The binder, an antibody Fv, covered a largely helical surface of CutA, a divalent-cation tolerance protein from Comamonadaceae. Alanine and leucine side chains lay there among charged and polar ones, with loops and strands completing the site.

Target: MQDRREDHILTVTTTVASLDQARALAALIMDRRLAACVQLDAIAASLYRWQGELCEEPEVRLSIKTVPGQEAALEALFAQHHPYELPQFLAGTQAASAAYARWVREAVISG

Starting design: VH: QVQLQQSGPRLVRPSQTLSLTCAISGDSITNVDYSWNWIRQSPSRGLEWLGYTNYQRKWRNDYAVSVKSRITVNPDTSRNQFTLQLNSVTPEDTALYYCARLKVLGAKFYWGQGTLVTVSS VL: QSALTQPASVSGSPGQSITISCTGTSSDTVDIDLVSWYQQHPDKAPKVLLYYANKRPSGVSSRFSGSKSGNTASLTISGLQAEDQADYHCSSLVSIMVVVFGGGTKLTVL

Here is the predicted structure of the unmutated complex.
């Protein structure tokens, strides 16, 4: 098993209340070259407890494909522009094929 | 399409509370995609964003630092309107007041007609 | 003091191009990618000309264009016309739904 660090990508996920919000946030991420790709998925329902109340609402998920090291830049963008008071920010690295990892690295601005 | 209709007094005495109302038609105040804002304009300060209300899971508000201790923006879902309450006014609060709709993550306002409020004795 | 600085006035002759700047002045306020521009004629509400620095809404003349460099956004009006005489305002989103305006620029068409 060969596990090369350059063949890892960073995946970040978050959710927003509507497709319009998801498209707008994704456009900001792409315009700043913070990701190679942002995928948008409809979530039929999110169930969660908020301030003692059980809530059920549809959402849209953003799945952000980027490189390790972009966590701080994405957190800063979310702090300034994410519409939720407490936004989801879930980050993880994933092994990727060498060609895909290279494509992701080439799409993302290097600091 | 959306229309914003402002109402409220045009003369307020110093130390009193300025109250303005913005009625919404063609959209809902609970639309998660929009915030509902107050902006004012004076010769000395130009355009000045004052604050907003927005429904995201719950009502959210935020206000400009310059007025934060004196301002409240309240939604009224039953009348589909929102209000500005600015306490302890002085003549420096004399301005043309606008309500405005802003799309969440958008950058462009849709403006009401404006209400000139004079604060004087 | 505004976190966005504009010149107080600019002037130009019909047919010329003019540029109005909007510059961020503090580390916690300015995302130049999110600047919007508004035109305001006397006794009227402001109307949007540009958003996201250079996006033009439907119905706005292509004579209005936007650009950015560093911490400065610029509005350029080409082919200046008499009806362009107005006040011009920039704004930025400084955090979600929180907005700041520049001080405004009076354009005189000579």
């Amino acid at each position: 098993m060969q596990d090369r660090r350059e063949d890892h990508i960073l995946t970040v996920t978050t959710t927003v209340a509507s497709l319009d919000q998801a498209r707008a946030l994704a456009a900001l991420i792409m315009d700043r070259r913070l990701a190679a790709c942002v995928q948008l998925d409809a979530i039929a329902a999110s169930l969660y407890r908020w301030q003692g109340e059980l809530c059920e609402e549809p959402e849209v998920r953003l799945s952000i494909k980027t490189v390790p090291g972009q966590e701080a830049a994405l957190e800063a963008l979310f702090a300034q522009h994410h519409p939720y008071e407490l936004p989801q920010f879930l980050a993880g690295t994933q092994a990727a094929s060498a060609a895909y990892a290279r494509w992701v690295r080439e799409a993302v601005i290097s600091g | 399409q959306v229309q914003l209709q402002q109402s409220g007094p045009r003369l307020v005495r110093p130390s009193q509370t300025l109250s303005l109302t913005c009625a919404i038609s063609g959209d809902s105040i609970t639309n998660v995609d929009y915030s509902w804002n107050w902006i004012r304009q004076s010769p000395s300060r130009g355009l000045e964003w004052l604050g907003y209300t927005n429904y995201q899971r719950k009502w959210r508000n935020d206000y400009a630092v310059s007025v934060k201790s004196r301002i409240t923006v309240n939604p009224d879902t039953s009348r589909n309107q929102f209000t500005l309450q600015l306490n302890s006014v002085t003549p420096e609060d004399t301005a043309l007041y606008y309500c405005a709709r802003l799309k969440v993550l958008g950058a462009k306002f849709y403006w009401g007609q404006g209400t000139l409020v004079t604060v004087s004795s | 003091q505004s976190a966005l600085t504009q010149p107080a006035s600019v002037s130009g002759s019909p047919g010329q191009s003019i540029t109005i700047s909007c510059t961020g002045t503090s580390s916690d306020t300015v995302d130049i990618d999110l600047v919007s521009w508004y035109q305001q004629h006397p006794d009227k509400a402001p109307k949007v000309l540009l958003y996201y620095a250079n996006k033009r809404p439907s119905g706005v003349s292509s004579r209005f264009s936007g650009s950015k460099s560093g911490n400065t956004a610029s509005l350029t009006i080409s082919g200046l016309q008499a009806e362009d005489q107005a006040d011009y305002h920039c704004s930025s989103l400084v955090s979600i739904m929180v907005v700041v305006f520049g001080g405004g620029t009076k354009l005189t068409v000579l």

All structures and changes in binding came from computation, not experiment. Numbering runs sequentially along each chain, rather than by an antibody scheme. Binder residues are marked VH or VL, and unmarked residues are the target's. Each mutant was made from, and compared with, the template, meaning the best design up to that point.

## Mutant 1: CDR-H3 and CDR-L2

Replacing K to Y at VH position 103, L to W at VH 105 and Y to Q at VL 52 was predicted to weaken binding. VH K103 had formed a salt bridge with D20, VH L105 had nestled among Q21, A24, L25, H81 and P83, and VL Y52 had grazed A24. The mutant could not be placed reliably, so crowding by tryptophan was only a possible cause.

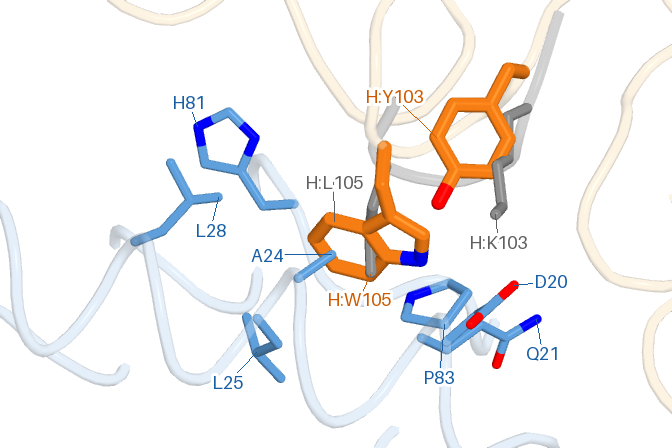
VH L105W and K103Y near target D20, A24 and H81, with old side chains gray, new ones orange and target residues blue. These views use one predicted model apiece and draw its polar contacts as dashes; the description keeps to bonds found in a majority of the models.

## Mutant 2: CDR-L1 and CDR-L3

T to N at VL position 29, with I to F at VL 96, was flagged as a predicted affinity gain. VL N29 made a backbone hydrogen bond to Q80, where threonine had lacked a lasting contact. VL F96 kept the main-chain bond to Q80 and shifted its packing from H82 to P83. Aromatic rings sit well against proline, but either replacement could have been responsible. Both entered the template.

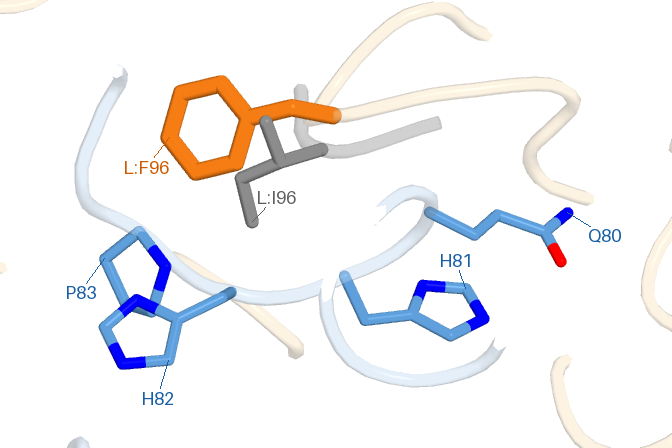
VL I96F beside target Q80, H82 and P83.

## Mutant 3: VL 31, 33 and 93

In the model, D to Y at VL positions 31 and 33, with L to H at VL 93, probably left recognition intact. Both aspartates gave up salt bridges to R32. However, VL Y31 hydrogen-bonded to R32 and lay against L28 and H81, VL Y33 covered A27, L28 and target D31, and VL K68 paired with that aspartate. VL H93 loosened the contact with H81. Gains apparently balanced losses, and the template stood.

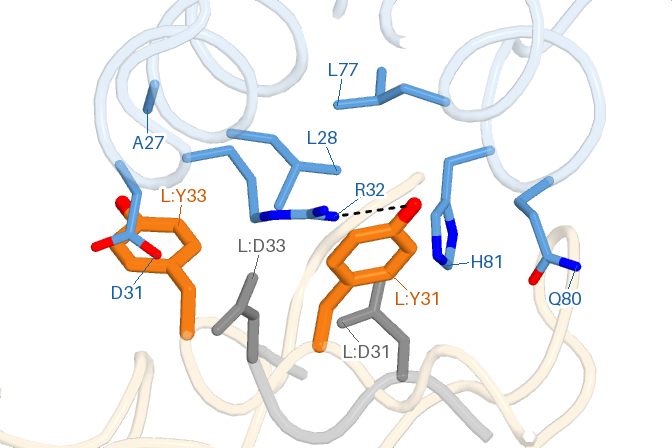
VL D31Y and D33Y near target A27, L28, D31 and R32.

## Mutant 4: VL 31

Alone, D to Y at VL position 31 was expected to cost affinity. The ring merely rested on R32, without the aspartate's salt bridge or its hydrogen bond to H81. New contacts elsewhere did not make up the difference, suggesting that the companion replacements in mutant 3 had compensated for this one.

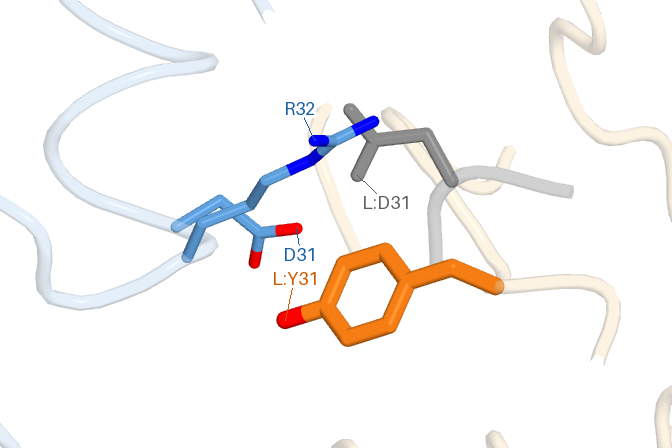
VL D31Y near target D31 and R32, with the old binder superposed on the new pose.

## Mutant 5: VH 56 and 60

The mutant carrying Q to L at VH position 56 and R to Y at VH 60 was predicted to bind more weakly than the template. VH Q56 had only skimmed the target, whereas VH R60 had hydrogen-bonded to the P83 backbone. Losing that bond was a plausible cause, although no dependable structure emerged.

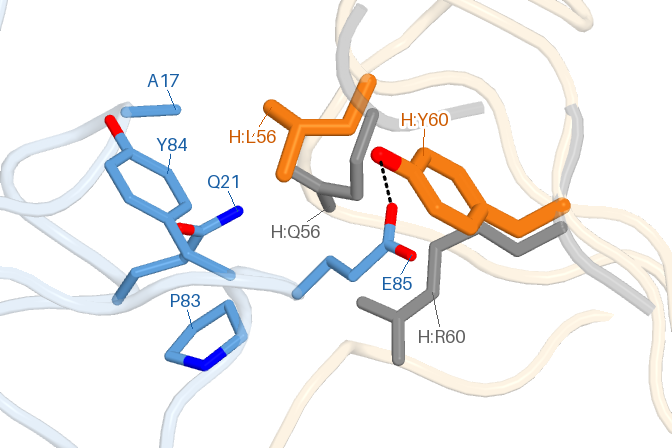
VH Q56L and R60Y near target Q21, P83 and Y84.

## Mutant 6: VL 94

V to L at VL position 94 registered as probably neutral for computed affinity. A faint contact with Q80 became a backbone hydrogen bond, and VH R57 regained a bond to Y48. Neither brought an evident benefit, and valine stayed.

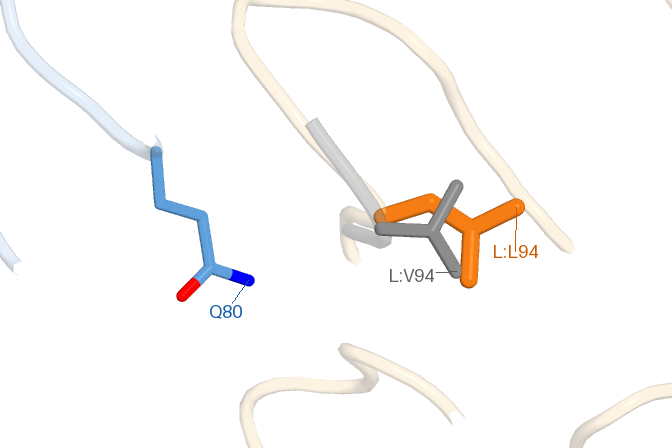
VL V94L beside target Q80.

## Mutant 7: VH 60

According to the model, R to T at VH position 60 probably impaired recognition. Threonine, presumably too short to reach the P83 backbone, found no stable partner. Together with mutant 5, this suggested a need for arginine's long, flexible hydrogen-bond donor.

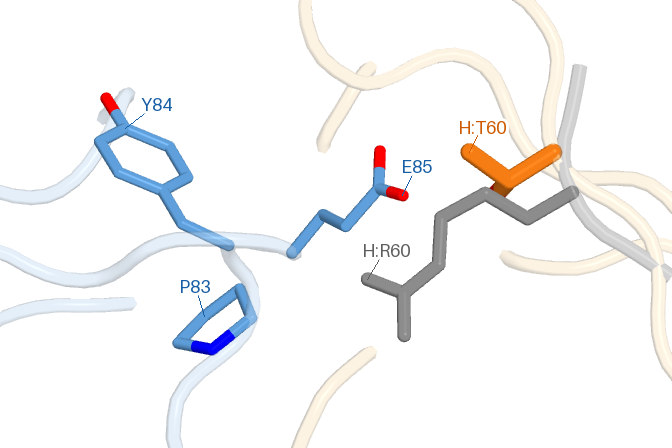
VH R60T near target P83, Y84 and E85.

## Mutant 8: CDR-H3 and CDR-L1

With K to R at VH position 103 and V to G at VL 30, the mutant was expected to keep the template's affinity. Arginine preserved the positive charge and the salt bridge to D20, while VL 30 engaged the target in neither form. Nearby, VL D31 lost its polar links to R32 and H81 as VL D33 gained one to H81. Neither replacement was retained.

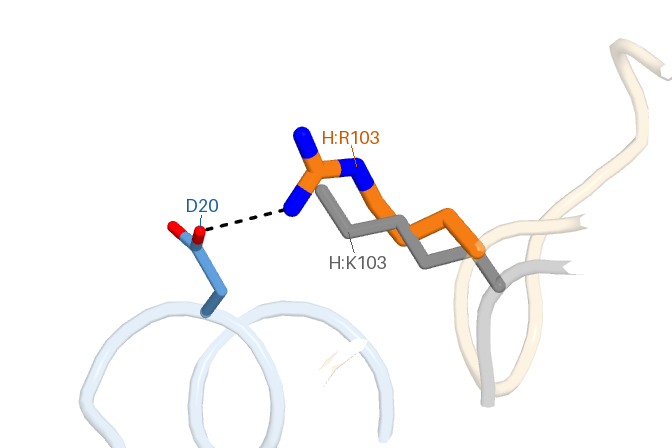
VH K103R beside target D20.

## Mutant 9: VL 96

F to E at VL position 96 gave weaker predicted binding. Glutamate kept the main-chain bond to Q80 and lay against H81 and P83, so lost contacts did not explain the result. Partly burying a charge where a nonpolar ring had been may have carried a desolvation cost.

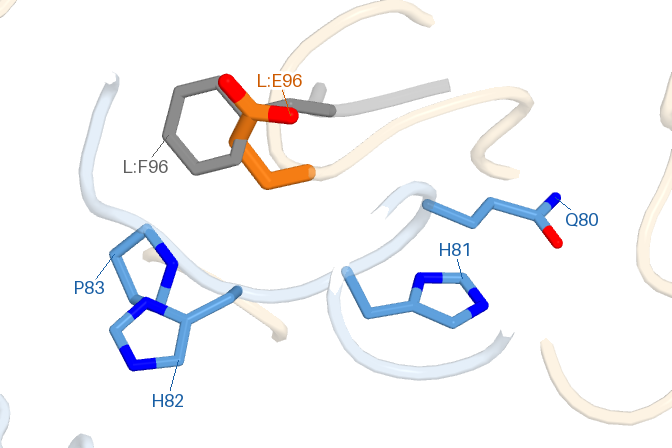
VL F96E beside target Q80, H81 and P83.

## Mutant 10: CDR-H1 and CDR-L1

The prediction flagged a possible affinity loss for V to H at VH position 32 with L to Q at VL 34. VH V32 had made a backbone hydrogen bond to Q21, and VL L34 had leaned on H81. Both aliphatic side chains became polar, but the modelled complex was too uncertain to show which mattered.

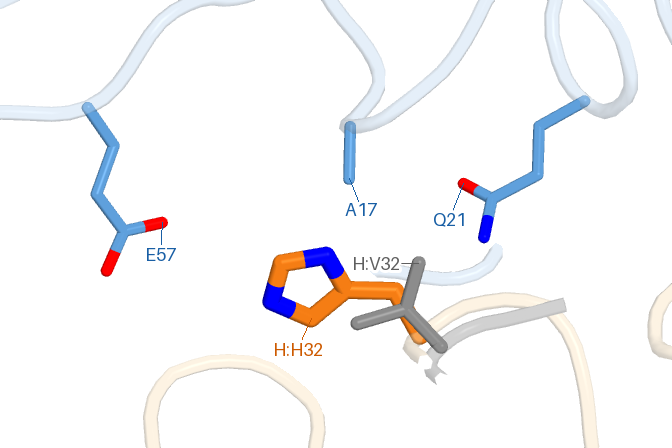
VH V32H near target A17, Q21 and E57.

## Mutant 11: VH 105

In the model, L to G at VH position 105 probably enhanced recognition. Leucine had contacted A24, L25 and H81, whereas glycine scarcely reached A24. Although some other contacts lapsed, VH Q56 now hydrogen-bonded to Q21, VH R57 paired with E57 and VH V104 met D20. Removing bulk may have let the loops settle against the helix, consistent with the tryptophan-bearing mutant 1. Glycine joined the template.

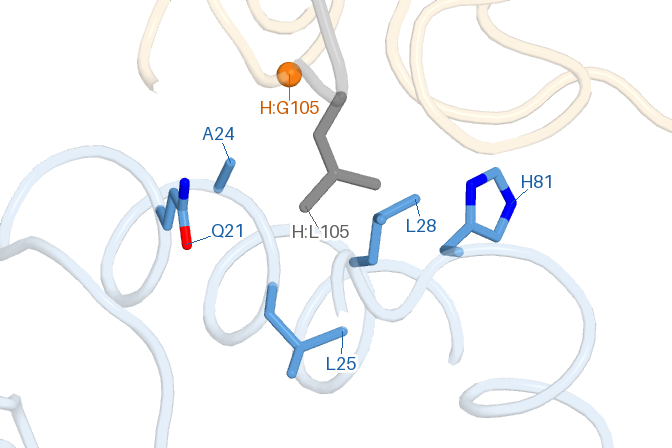
VH L105G near target A24, L25 and H81.

## Mutant 12: VH 32, 33 and 56

V to I at VH position 32, D to K at VH 33 and Q to S at VH 56 together brought a large expected loss of affinity. VH V32 and VH Q56 had hydrogen-bonded to Q21, and VH D33 to S18. Lysine might have relieved repulsion from D20, but disruption of these bonds perhaps outweighed that. No trustworthy binding geometry was obtained.

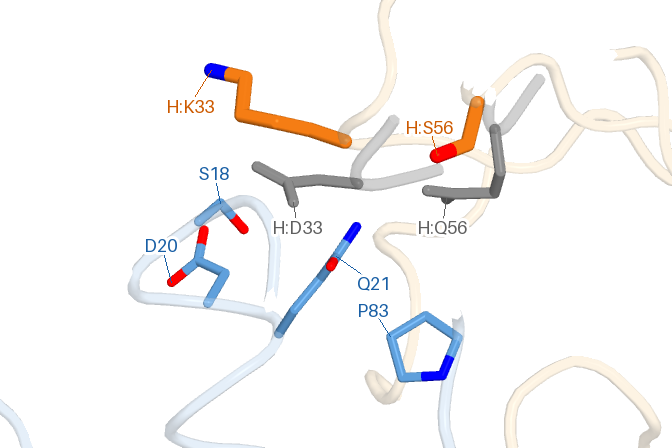
VH D33K and Q56S near target S18, D20 and Q21, with the mutant superposed on the earlier design's pose.

## Mutant 13: VL 94

On the template now carrying VH G105, V to L at VL position 94 was predicted to weaken binding greatly. Valine already made the backbone bond to Q80, so leucine added nothing there. Meanwhile VL D33 lost its links to R32 and H81, and VL L34 left A27. A replacement tolerated in mutant 6 seemed to disturb the rearranged interface.

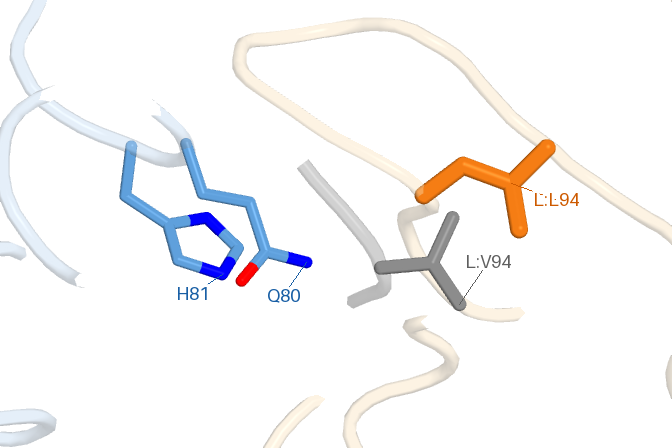
VL V94L beside target Q80 and H81.

## Mutant 14: VH 56

Q to H at VH position 56 was flagged for a large predicted affinity loss. Histidine lay against Y84 instead of hydrogen-bonding to Q21. Despite gains elsewhere, VH V104 lost contact with D20, and VL D33 with L28 and H81. The rigid ring apparently could not stand in for glutamine's flexible amide.

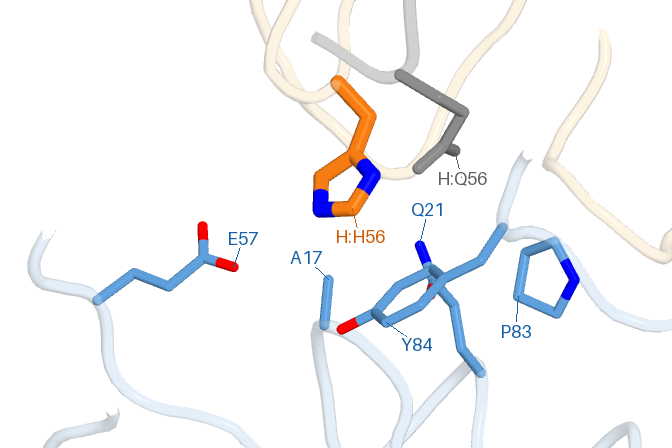
VH Q56H near target Q21 and Y84.

## Mutant 15: VH 104

By the model's account, V to S at VH position 104 probably impaired recognition severely. Valine had pressed against D20 and Q21, and the serine mutant found no convincing placement. A small hydroxyl-bearing side chain presumably offered too little nonpolar surface to seat the loop.

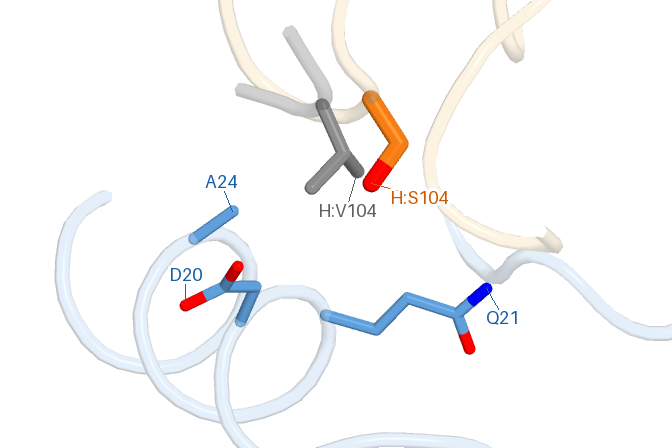
VH V104S near target D20, Q21 and A24.

## Mutant 16: CDR-H3, CDR-L2 and CDR-L3

The mutant with K to L at VH position 103, Y to F at VL 52 and S to R at VL 95 was expected to gain affinity. VH L103 still touched D20, without the salt bridge. VL F52 extended the ring's contact from A27 to A24 as well, while VL R95 only brushed Q80, where serine had packed. Better nonpolar coverage of the alanines was a possible reason, though no replacement was tested alone. All three were retained.

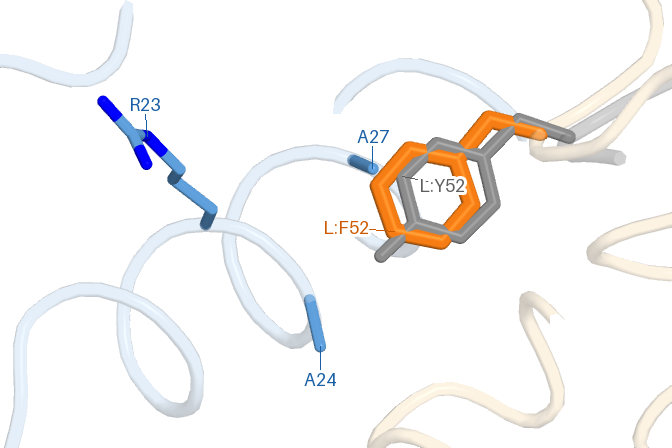
VL Y52F near target R23, A24 and A27.

## Mutant 17: CDR-H2 and CDR-L1

R to Y at VH position 60, with L to W at VL 34, gave far weaker predicted binding. The arginine had bonded to the P83 backbone, and the leucine had fitted against A27, L28 and target D31. A lost bond and an oversized ring could both have contributed, but the mutant's position remained unresolved. The template was kept.

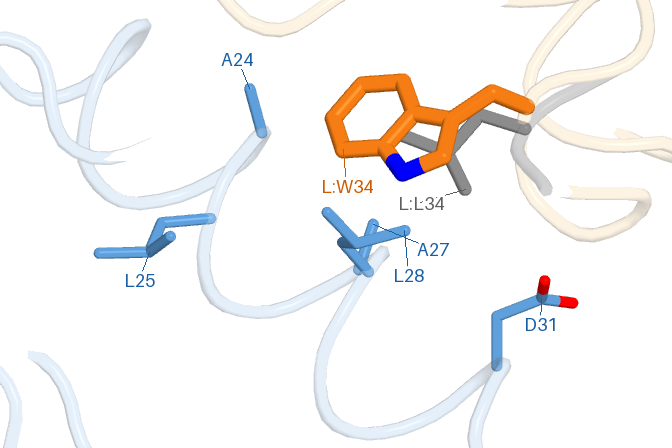
VL L34W near target A27, L28 and D31, with the mutant superposed on the earlier design's pose.

## What the predictions favored

Mutant 16 was the best design, with far better predicted binding than the start and an interface modelled with moderate confidence. It carried L103 and G105 in VH, and N29, F52, R95 and F96 in VL.

Final design: VH: QVQLQQSGPRLVRPSQTLSLTCAISGDSITNVDYSWNWIRQSPSRGLEWLGYTNYQRKWRNDYAVSVKSRITVNPDTSRNQFTLQLNSVTPEDTALYYCARLLVGGAKFYWGQGTLVTVSS VL: QSALTQPASVSGSPGQSITISCTGTSSDNVDIDLVSWYQQHPDKAPKVLLYFANKRPSGVSSRFSGSKSGNTASLTISGLQAEDQADYHCSSLVRFMVVVFGGGTKLTVL

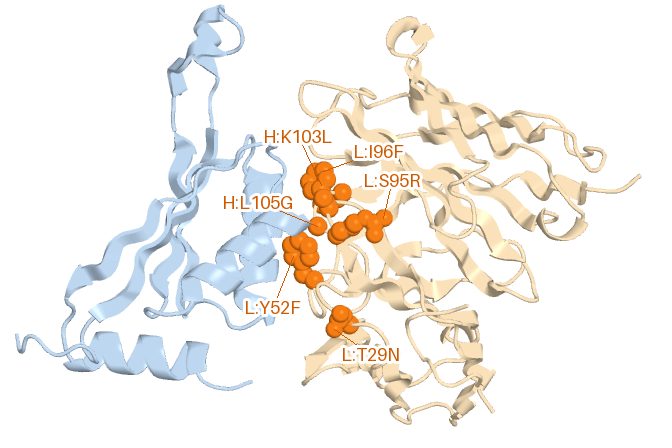
The final complex, with the target pale blue, the binder pale orange and side chains differing from the start as orange spheres.

Along the helix from D20 to L28, the predictions favored nonpolar packing by VH V104, accompanied by VH L103, VL L34 and VL F52, with glycine at VH 105. Near H81 and P83, they preferred an aromatic ring to a carboxylate at VL 96, whose backbone held Q80.

Around this core, they favored flexible hydrogen-bonding side chains: VH Q56 for Q21 and VH R60 for the P83 backbone. VH D33 bonded to S18, and complementary charges joined VH R57 to E57, VH K58 to E85, VL D33 to R32 and VL K68 to target D31. A salt bridge to D20 appeared dispensable.

The predictions disfavored serine at VH 104, histidine at VH 56, tyrosine alone at VL 31 and loss of VH R60. Tryptophan at VH 105 or VL 34 was suspect, though tried only in combination. Leucine at VL 94 was best avoided once VH 105 was glycine, since its effect depended on the rest of the interface.